Mutations of an antibody Fv against a lactococcin 972 family bacteriocin

The target was a bacteriocin (Lactococcin_972) from Lactobacillales: MNVQKLTKKSILTTVAVATFGVALSQTASATISNPHPWLIDEWDHSSTSGSTNAYSNYYVKDSRRYGSIAYCINGLGVTRKYEKKDYGKAYTSHKKDGWDMASKIYPGWNVYGF

The starting Fv, numbered sequentially along each chain, was: VH: QVQLQESGPGLVKPSETLSLTCTVSGFSDFPAPVHWVRQAPGKGLEWLGVIEFDGPPLYNTPFTSRLTISVDTSKNQFSLKLSSVTAADTAVYYCARIDDYAFDHWGQGTLVTVSS VL: EIVLTQSPDFQSVTPKEKVTITCRASQSISKFLHWYQQKPDQSPKLLIKHASTLESGIPSRFSGSGSGTDFTLTINSLEAEDAATYYCQQYYNLPLTFGQGTKLEIK

Predicted complex (target, then binder):
Amino acid sequence: MNVQKLTKKSILTTVAVATFGVALSQTASATISNPHPWLIDEWDHSSTSGSTNAYSNYYVKDSRRYGSIAYCINGLGVTRKYEKKDYGKAYTSHKKDGWDMASKIYPGWNVYGF
Amino acid sequence: QVQLQESGPGLVKPSETLSLTCTVSGFSDFPAPVHWVRQAPGKGLEWLGVIEFDGPPLYNTPFTSRLTISVDTSKNQFSLKLSSVTAADTAVYYCARIDDYAFDHWGQGTLVTVSS
Amino acid sequence: EIVLTQSPDFQSVTPKEKVTITCRASQSISKFLHWYQQKPDQSPKLLIKHASTLESGIPSRFSGSGSGTDFTLTINSLEAEDAATYYCQQYYNLPLTFGQGTKLEIK
């Protein structure tokens, strides 16, 4: 996990806290990363070390040329939830079930040109 | 397309360690762990195991004491080590990616012969 | 461990004939079964997913059916290029396991 863009994280966290304290579970998290090396983006996600209840929400803010991909994938390499958006934020979540066998669920992101 | 290539020595002496590398290249929307599968000459396919992202590997039961599967994410390389090999470990070794629980991308396979 | 037993082990067939290969699971696996084709000196190639879903690029002469413990791969008009070994694979539970294979040859 790369969190080198703390300034962007701080701005988003401050806005979320300042606007109102009523937060739905994972969307109120103070943890935002900017994982793409060249784009202005936002990734709000569950543990990258894996969990039984995972989510991945990813947004490329320069969406006129680049779309956002969010996914939840198990340790067998099988994608369990996937969303691909030309414009706007992609949202995924997945609670581990029997199809995931003994593996954990991992959050992920990607970009694509359109 | 995603491409997989196994590499390593084709000949290994009994009791030594078999060591293979799988290099993953090509474009994919998703990174996915590599599974290892082997096939003894004239025999069927045998699943060996997989490593989770940043997690412990999952091994087929007979191999839990001898098998080590690892990943070097900086090189996009997966490794397999099988210790204390015997002639029964002679096989073609494959690395493969899984999608929708099916192995849809396989390497070419590499034959490893265990012989004096 | 779920054992998959294929039948027959070997079959010599005439071109254009219908070929049926079976796979039996040691316990119910619902539809959690795939079929692969492997030609000599080649990697396995995915043919059918989830017992019956034809993989993209695979000729329509291939079909799959079954649920529970009994599964069938059918080639409705055998072509010379279909000479290969065929494997079923279950993904109901770990470890992932394959059938022993069915080798088809052309008469």

All structures were computer models, and every effect on binding was predicted from them rather than measured.

The first mutant, heavy-chain D29M in CDR-H1, was a far better predicted binder than the starting design. Aspartate had packed against target Ile69 and formed a salt bridge with Lys84. In a shifted pose, methionine gave up the bridge, retained Ile69 and a backbone hydrogen bond to target Asn110, and reached Tyr82, while heavy-chain Tyr101 gained contact with target Met101. Flexible nonpolar packing was apparently worth more here than the charge pair. This mutant became the incumbent.

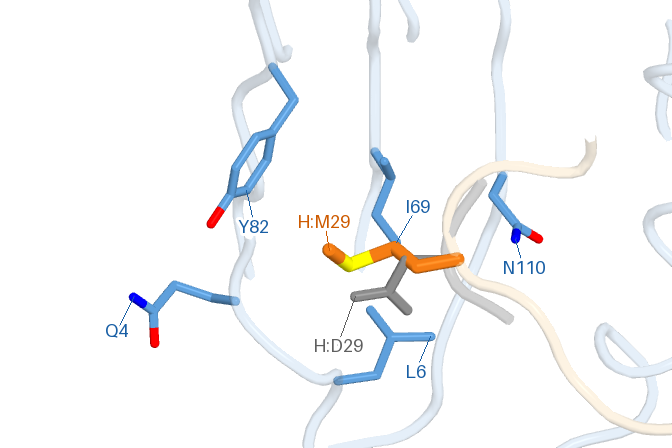
Heavy-chain D29M, with the old side chain in gray, the new in orange, and target residues including Ile69, Tyr82 and Asn110 in blue. Here and below, any dashes link polar atoms that lie close in one sampled model; the discussion ignores those that don't recur across predictions.

Heavy-chain P33A, also in CDR-H1, was predicted to be damaging. Proline had rested against target Phe20, whereas alanine met Leu76. The binder shifted, losing the backbone hydrogen bonds from heavy-chain Ser28 and Met29 to target Asn110 and the Ile69 contact. The rigid proline ring may have held the loop in shape.

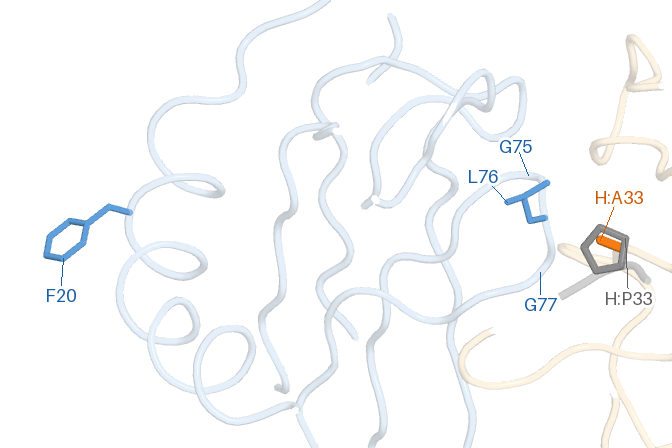
Heavy-chain P33A beside target Phe20, Leu76 and Gly77.

The neighbouring heavy-chain mutation F30H gave a poorer predicted binder. Phenylalanine had lain against target Tyr71, Thr79 and Tyr82, but histidine only grazed Tyr71 and Asn110. Although heavy-chain Glu52 gained hydrogen bonds to target Ser103 in the altered pose, the Ile69 contact and backbone bonds to Asn110 disappeared. A smaller, more polar ring probably suited this aromatic patch less well.

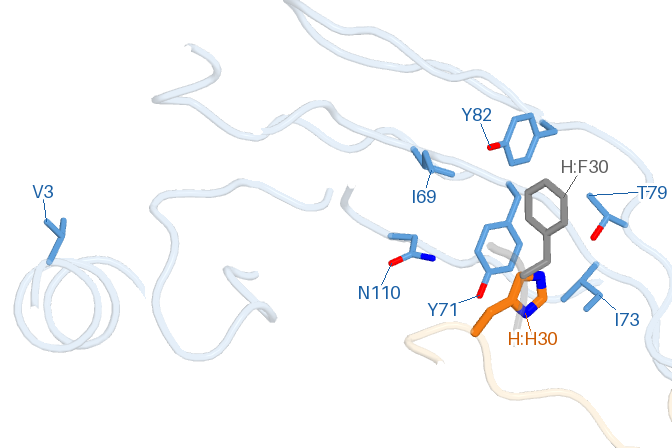
Heavy-chain F30H beside target Tyr71, Thr79 and Tyr82.

In CDR-H3, heavy-chain Y101L was predicted to be severely damaging. Tyrosine had hydrogen-bonded to target Asn74 and the Trp99 backbone while packing among Leu76, Val78, Trp99 and Met101. The mutant could not be placed reliably, so the cause could only be inferred: leucine offers neither the hydroxyl nor the broad ring.

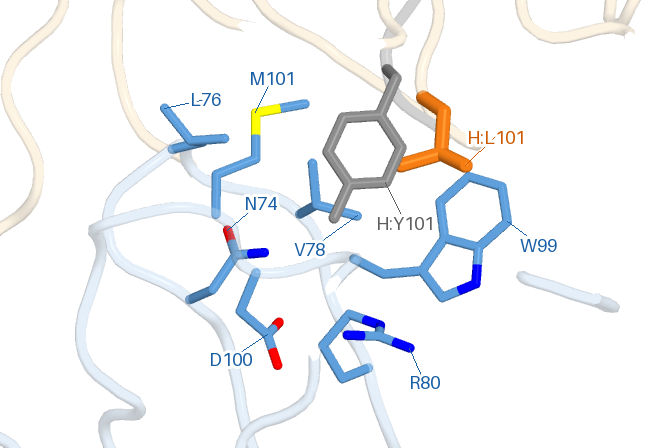
Heavy-chain Y101L, laid onto the incumbent's pose, near target Asn74, Val78 and Trp99.

Heavy-chain M29Y was a poorer predicted binder than the incumbent. Methionine's contacts with target Ile69 and Tyr82 gave way to tyrosine packing against His36, Trp109 and Asn110, and the backbone bonds to Asn110 were lost. Heavy-chain Phe30 also exchanged target Thr79 and Tyr82 for Ile73. The bulky ring seemed to draw the loop out of position.

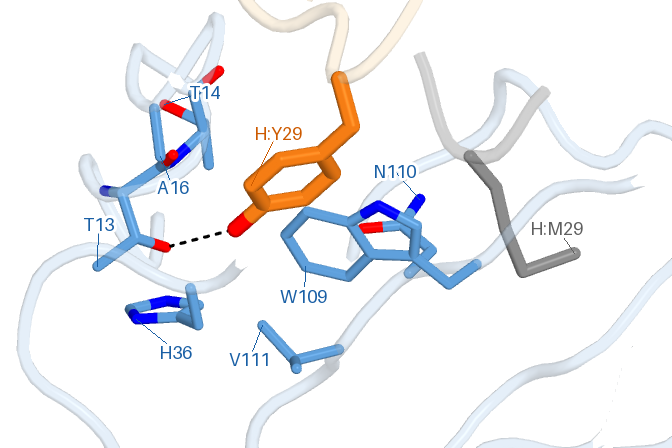
Heavy-chain M29Y in the mutant's pose, near target His36, Trp109 and Asn110.

At the start of CDR-H1, heavy-chain G26I was predicted to be damaging. Neither residue touched the target consistently, so direct contacts did not explain the result. The pose nevertheless moved, separating heavy-chain Ser28 from target Asn110 and heavy-chain Pro31 from target Tyr71, perhaps because the loop relied on glycine's backbone freedom.

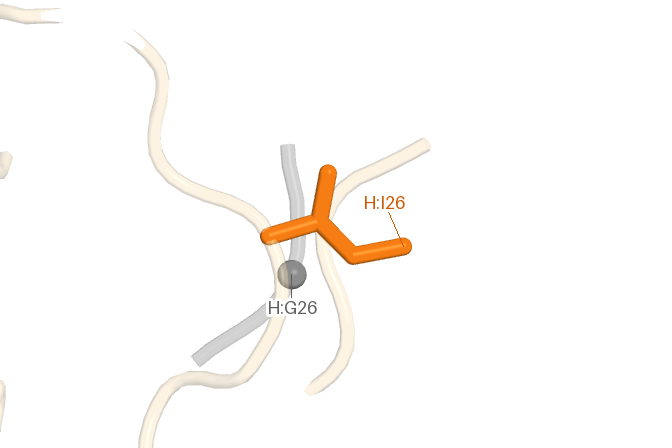
Heavy-chain G26I, with no target residue close enough to draw.

Heavy-chain E52D + light-chain F32A, in CDR-H2 and CDR-L1, was predicted to be advantageous. Glutamate had contacted target Gly75, Ser103 and Tyr106 and hydrogen-bonded to the Lys104 backbone; the shorter aspartate concentrated on Tyr106, through both packing and a hydrogen bond. Alanine preserved phenylalanine's contact with target Trp99, which light-chain Tyr92 now also reached, possibly because room had opened. Neither mutation could be credited alone, and both passed into the new incumbent.

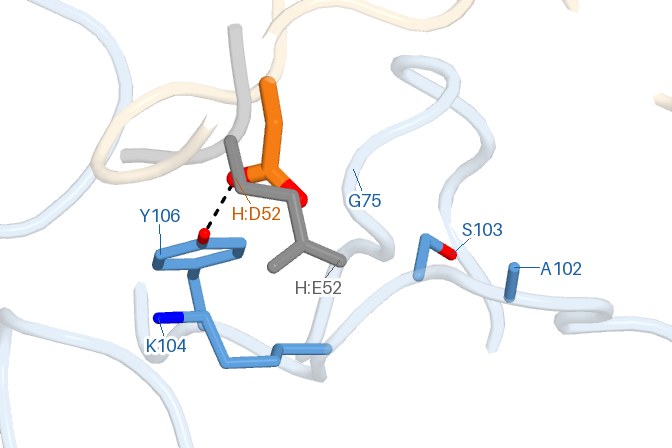
Heavy-chain E52D beside target Gly75, Lys104 and Tyr106.

Repeated on this background, heavy-chain P33A again produced a poorer predicted binder. Proline now sat against target Gly77, while alanine merely brushed Gly75, Leu76 and Gly77. As the pose shifted, heavy-chain Ala32 left target Gly77 and heavy-chain Asp54 left target Ser49, consistent with a structural role for proline.

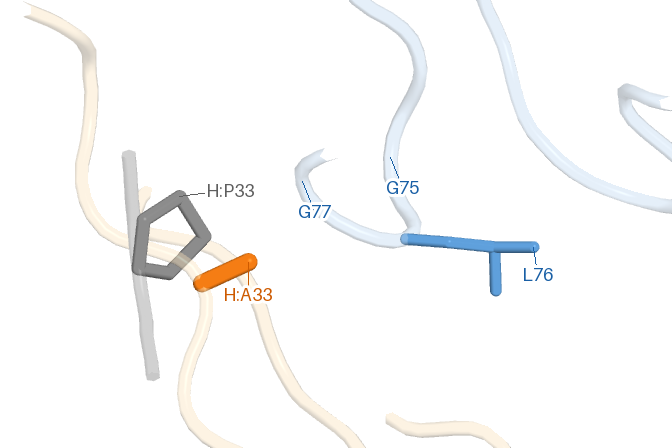
Heavy-chain P33A beside target Gly75, Leu76 and Gly77.

Heavy-chain L58R, in CDR-H2, made a better predicted binder. Leucine had scarcely reached target Leu76, whereas arginine hydrogen-bonded to the Met101 backbone. Its length and ability to donate to a carbonyl plausibly put an underused position to work, and the mutation joined the incumbent.

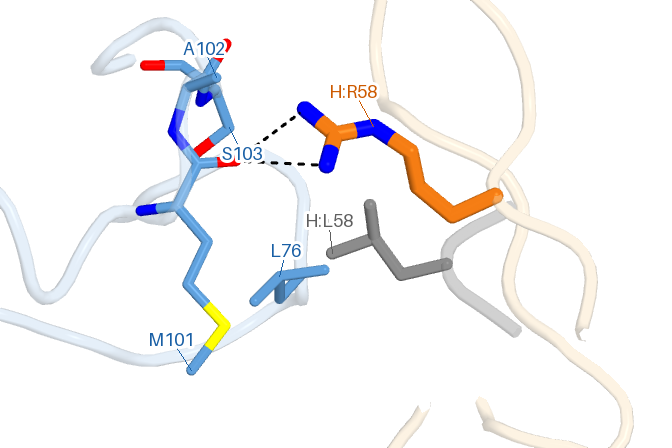
Heavy-chain L58R beside target Leu76 and Met101.

With heavy-chain F30L, the Fv became a far poorer predicted binder. Leucine kept target Tyr71 but not Thr79 or Tyr82. The accompanying shift parted heavy-chain Ala32 from target Gly77 and light-chain Leu94 from target Leu76. Taken with the histidine mutant, this suggested that the patch favored a large nonpolar ring, with neither hydrophobicity nor aromaticity sufficient alone.

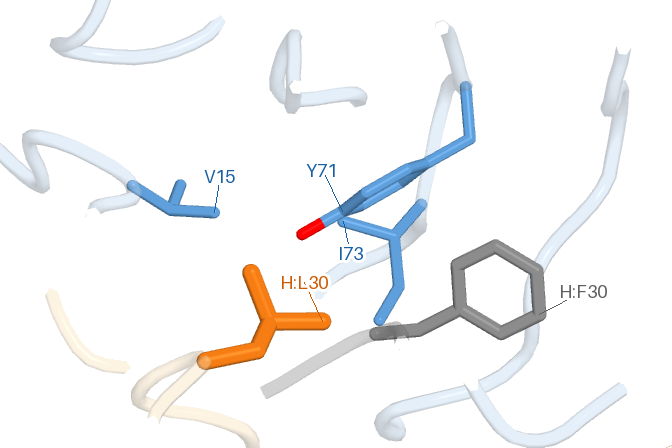
Heavy-chain F30L in the mutant's pose, near target Val15, Tyr71 and Ile73.

Heavy-chain D52Y was predicted to be strongly damaging. Aspartate had touched target Gly75 and hydrogen-bonded to Tyr106. Tyrosine instead packed against Tyr71 and Ile73 and bonded to Thr79, in a different binding pose. The site that had accommodated either acidic residue probably lacked room for the ring.

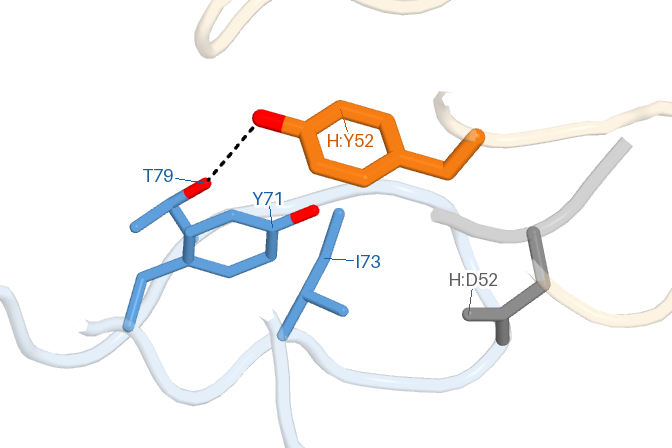
Heavy-chain D52Y in the mutant's pose, near target Tyr71, Ile73 and Thr79.

The heavy-chain mutant H35S+R58W, spanning CDR-H1 and CDR-H2, was a much poorer predicted binder. Histidine and arginine had hydrogen-bonded to the target backbone at Leu76 and Met101, respectively, and no dependable pose emerged without them. Serine may have been too short or tryptophan too bulky, but their effects could not be separated.

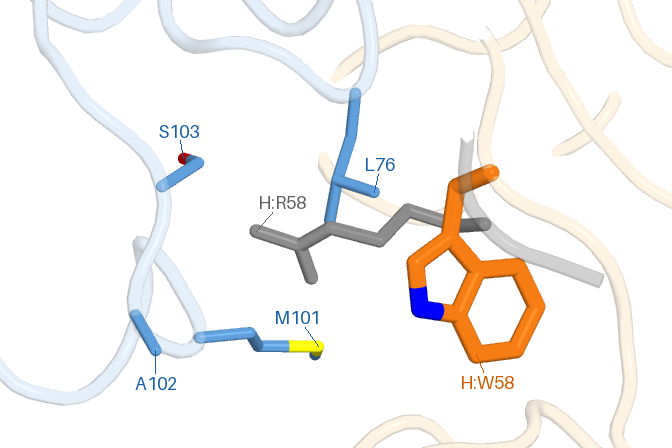
Heavy-chain R58W, laid onto the incumbent's pose, near target Leu76 and Met101.

In CDR-H2, heavy-chain F53R was predicted to be highly damaging. Phenylalanine had nestled among target Phe20, Ile73 and Tyr106; arginine only skimmed Tyr106. The shifted binder brought heavy-chain Pro33 onto target Leu76 but lost Ile69 and the backbone bonds to Asn110. A charged group was presumably ill suited to this hydrophobic cluster.

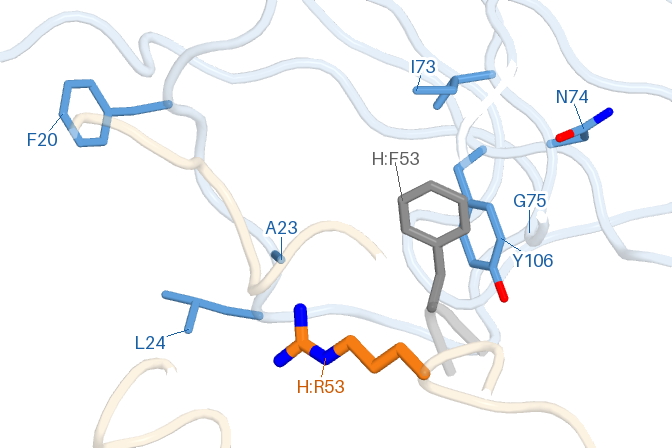
Heavy-chain F53R beside target Phe20, Ile73 and Tyr106.

Heavy-chain P31F, in CDR-H1, yielded a far poorer predicted binder. Proline had made only glancing contact with target Tyr71, Ile73 and Asn110, yet its replacement left no trustworthy model of the complex. Such light contacts hardly explained the loss, which may have reflected crowding or an altered loop shape.

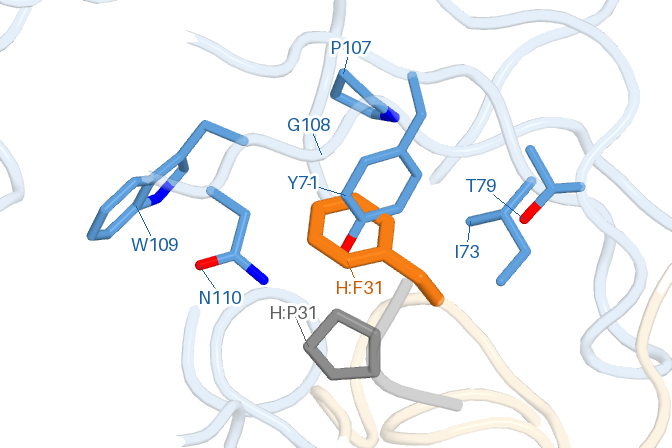
Heavy-chain P31F, laid onto the incumbent's pose, near target Tyr71, Ile73 and Asn110.

Heavy-chain Y101S was predicted to be very damaging, and its placement on the target was uncertain. Serine retains a hydroxyl but was probably too short to reproduce tyrosine's hydrogen bonds to target Asn74 and Trp99, or its packing against Val78, Trp99 and Met101. Together with the leucine mutant, this suggested that neither a small polar nor an aliphatic side chain could replace tyrosine.

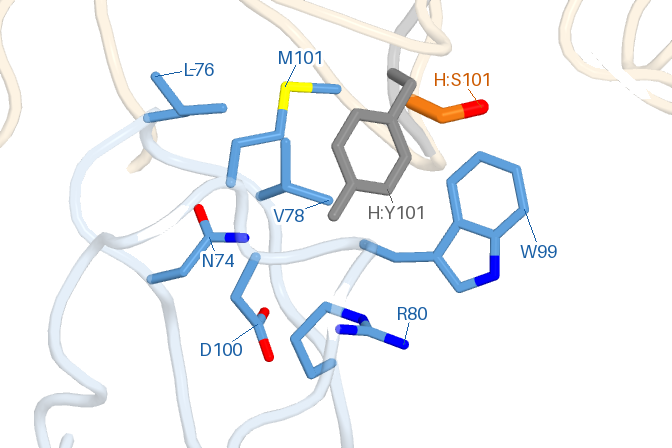
Heavy-chain Y101S, laid onto the incumbent's pose, near target Asn74, Trp99 and Met101.

The best design of the series carried heavy-chain D29M+E52D+L58R and light-chain F32A. It was a far better predicted binder than the start, with a confidently modelled interface, and its sequence was: VH: QVQLQESGPGLVKPSETLSLTCTVSGFSMFPAPVHWVRQAPGKGLEWLGVIDFDGPPRYNTPFTSRLTISVDTSKNQFSLKLSSVTAADTAVYYCARIDDYAFDHWGQGTLVTVSS VL: EIVLTQSPDFQSVTPKEKVTITCRASQSISKALHWYQQKPDQSPKLLIKHASTLESGIPSRFSGSGSGTDFTLTINSLEAEDAATYYCQQYYNLPLTFGQGTKLEIK

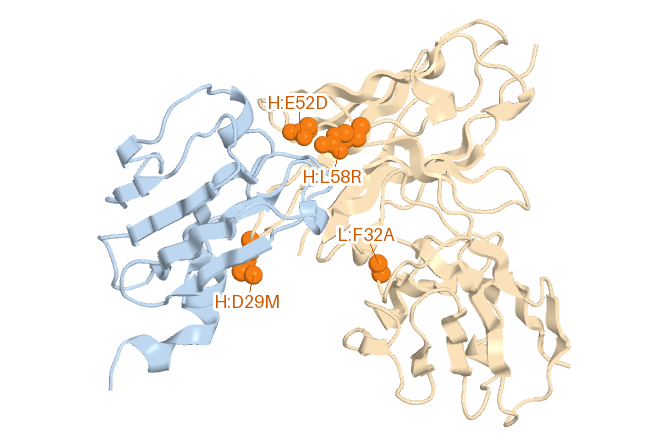
The final complex, with the target in pale blue, the binder in pale orange and side chains differing from the start as orange spheres.

Overall, the predictions favored an interface carried mainly by the heavy chain. Its nonpolar anchors were a flexible Met29 beside target Ile69, Phe30 across target Tyr71, Thr79 and Tyr82, and Phe53 among target Phe20, Ile73 and Tyr106. Heavy-chain Tyr101 combined ring packing with hydrogen bonds at target Asn74 and Trp99, while light-chain Ala32, Tyr91 and Tyr92 also met that tryptophan. The preferred polar contacts joined a short acidic heavy-chain Asp52 to target Tyr106, and heavy-chain His35 and the long Arg58 to the target backbone, although Asp52, His35 and light-chain Ala32 were not individually shown to be advantageous. The predictions also favored keeping heavy-chain Gly26, Pro31 and Pro33, probably for loop shape. They argued against bulky rings at heavy-chain positions 29, 31 and 52, a positive charge at 53, and smaller replacements for the aromatic residues at 30 and 101.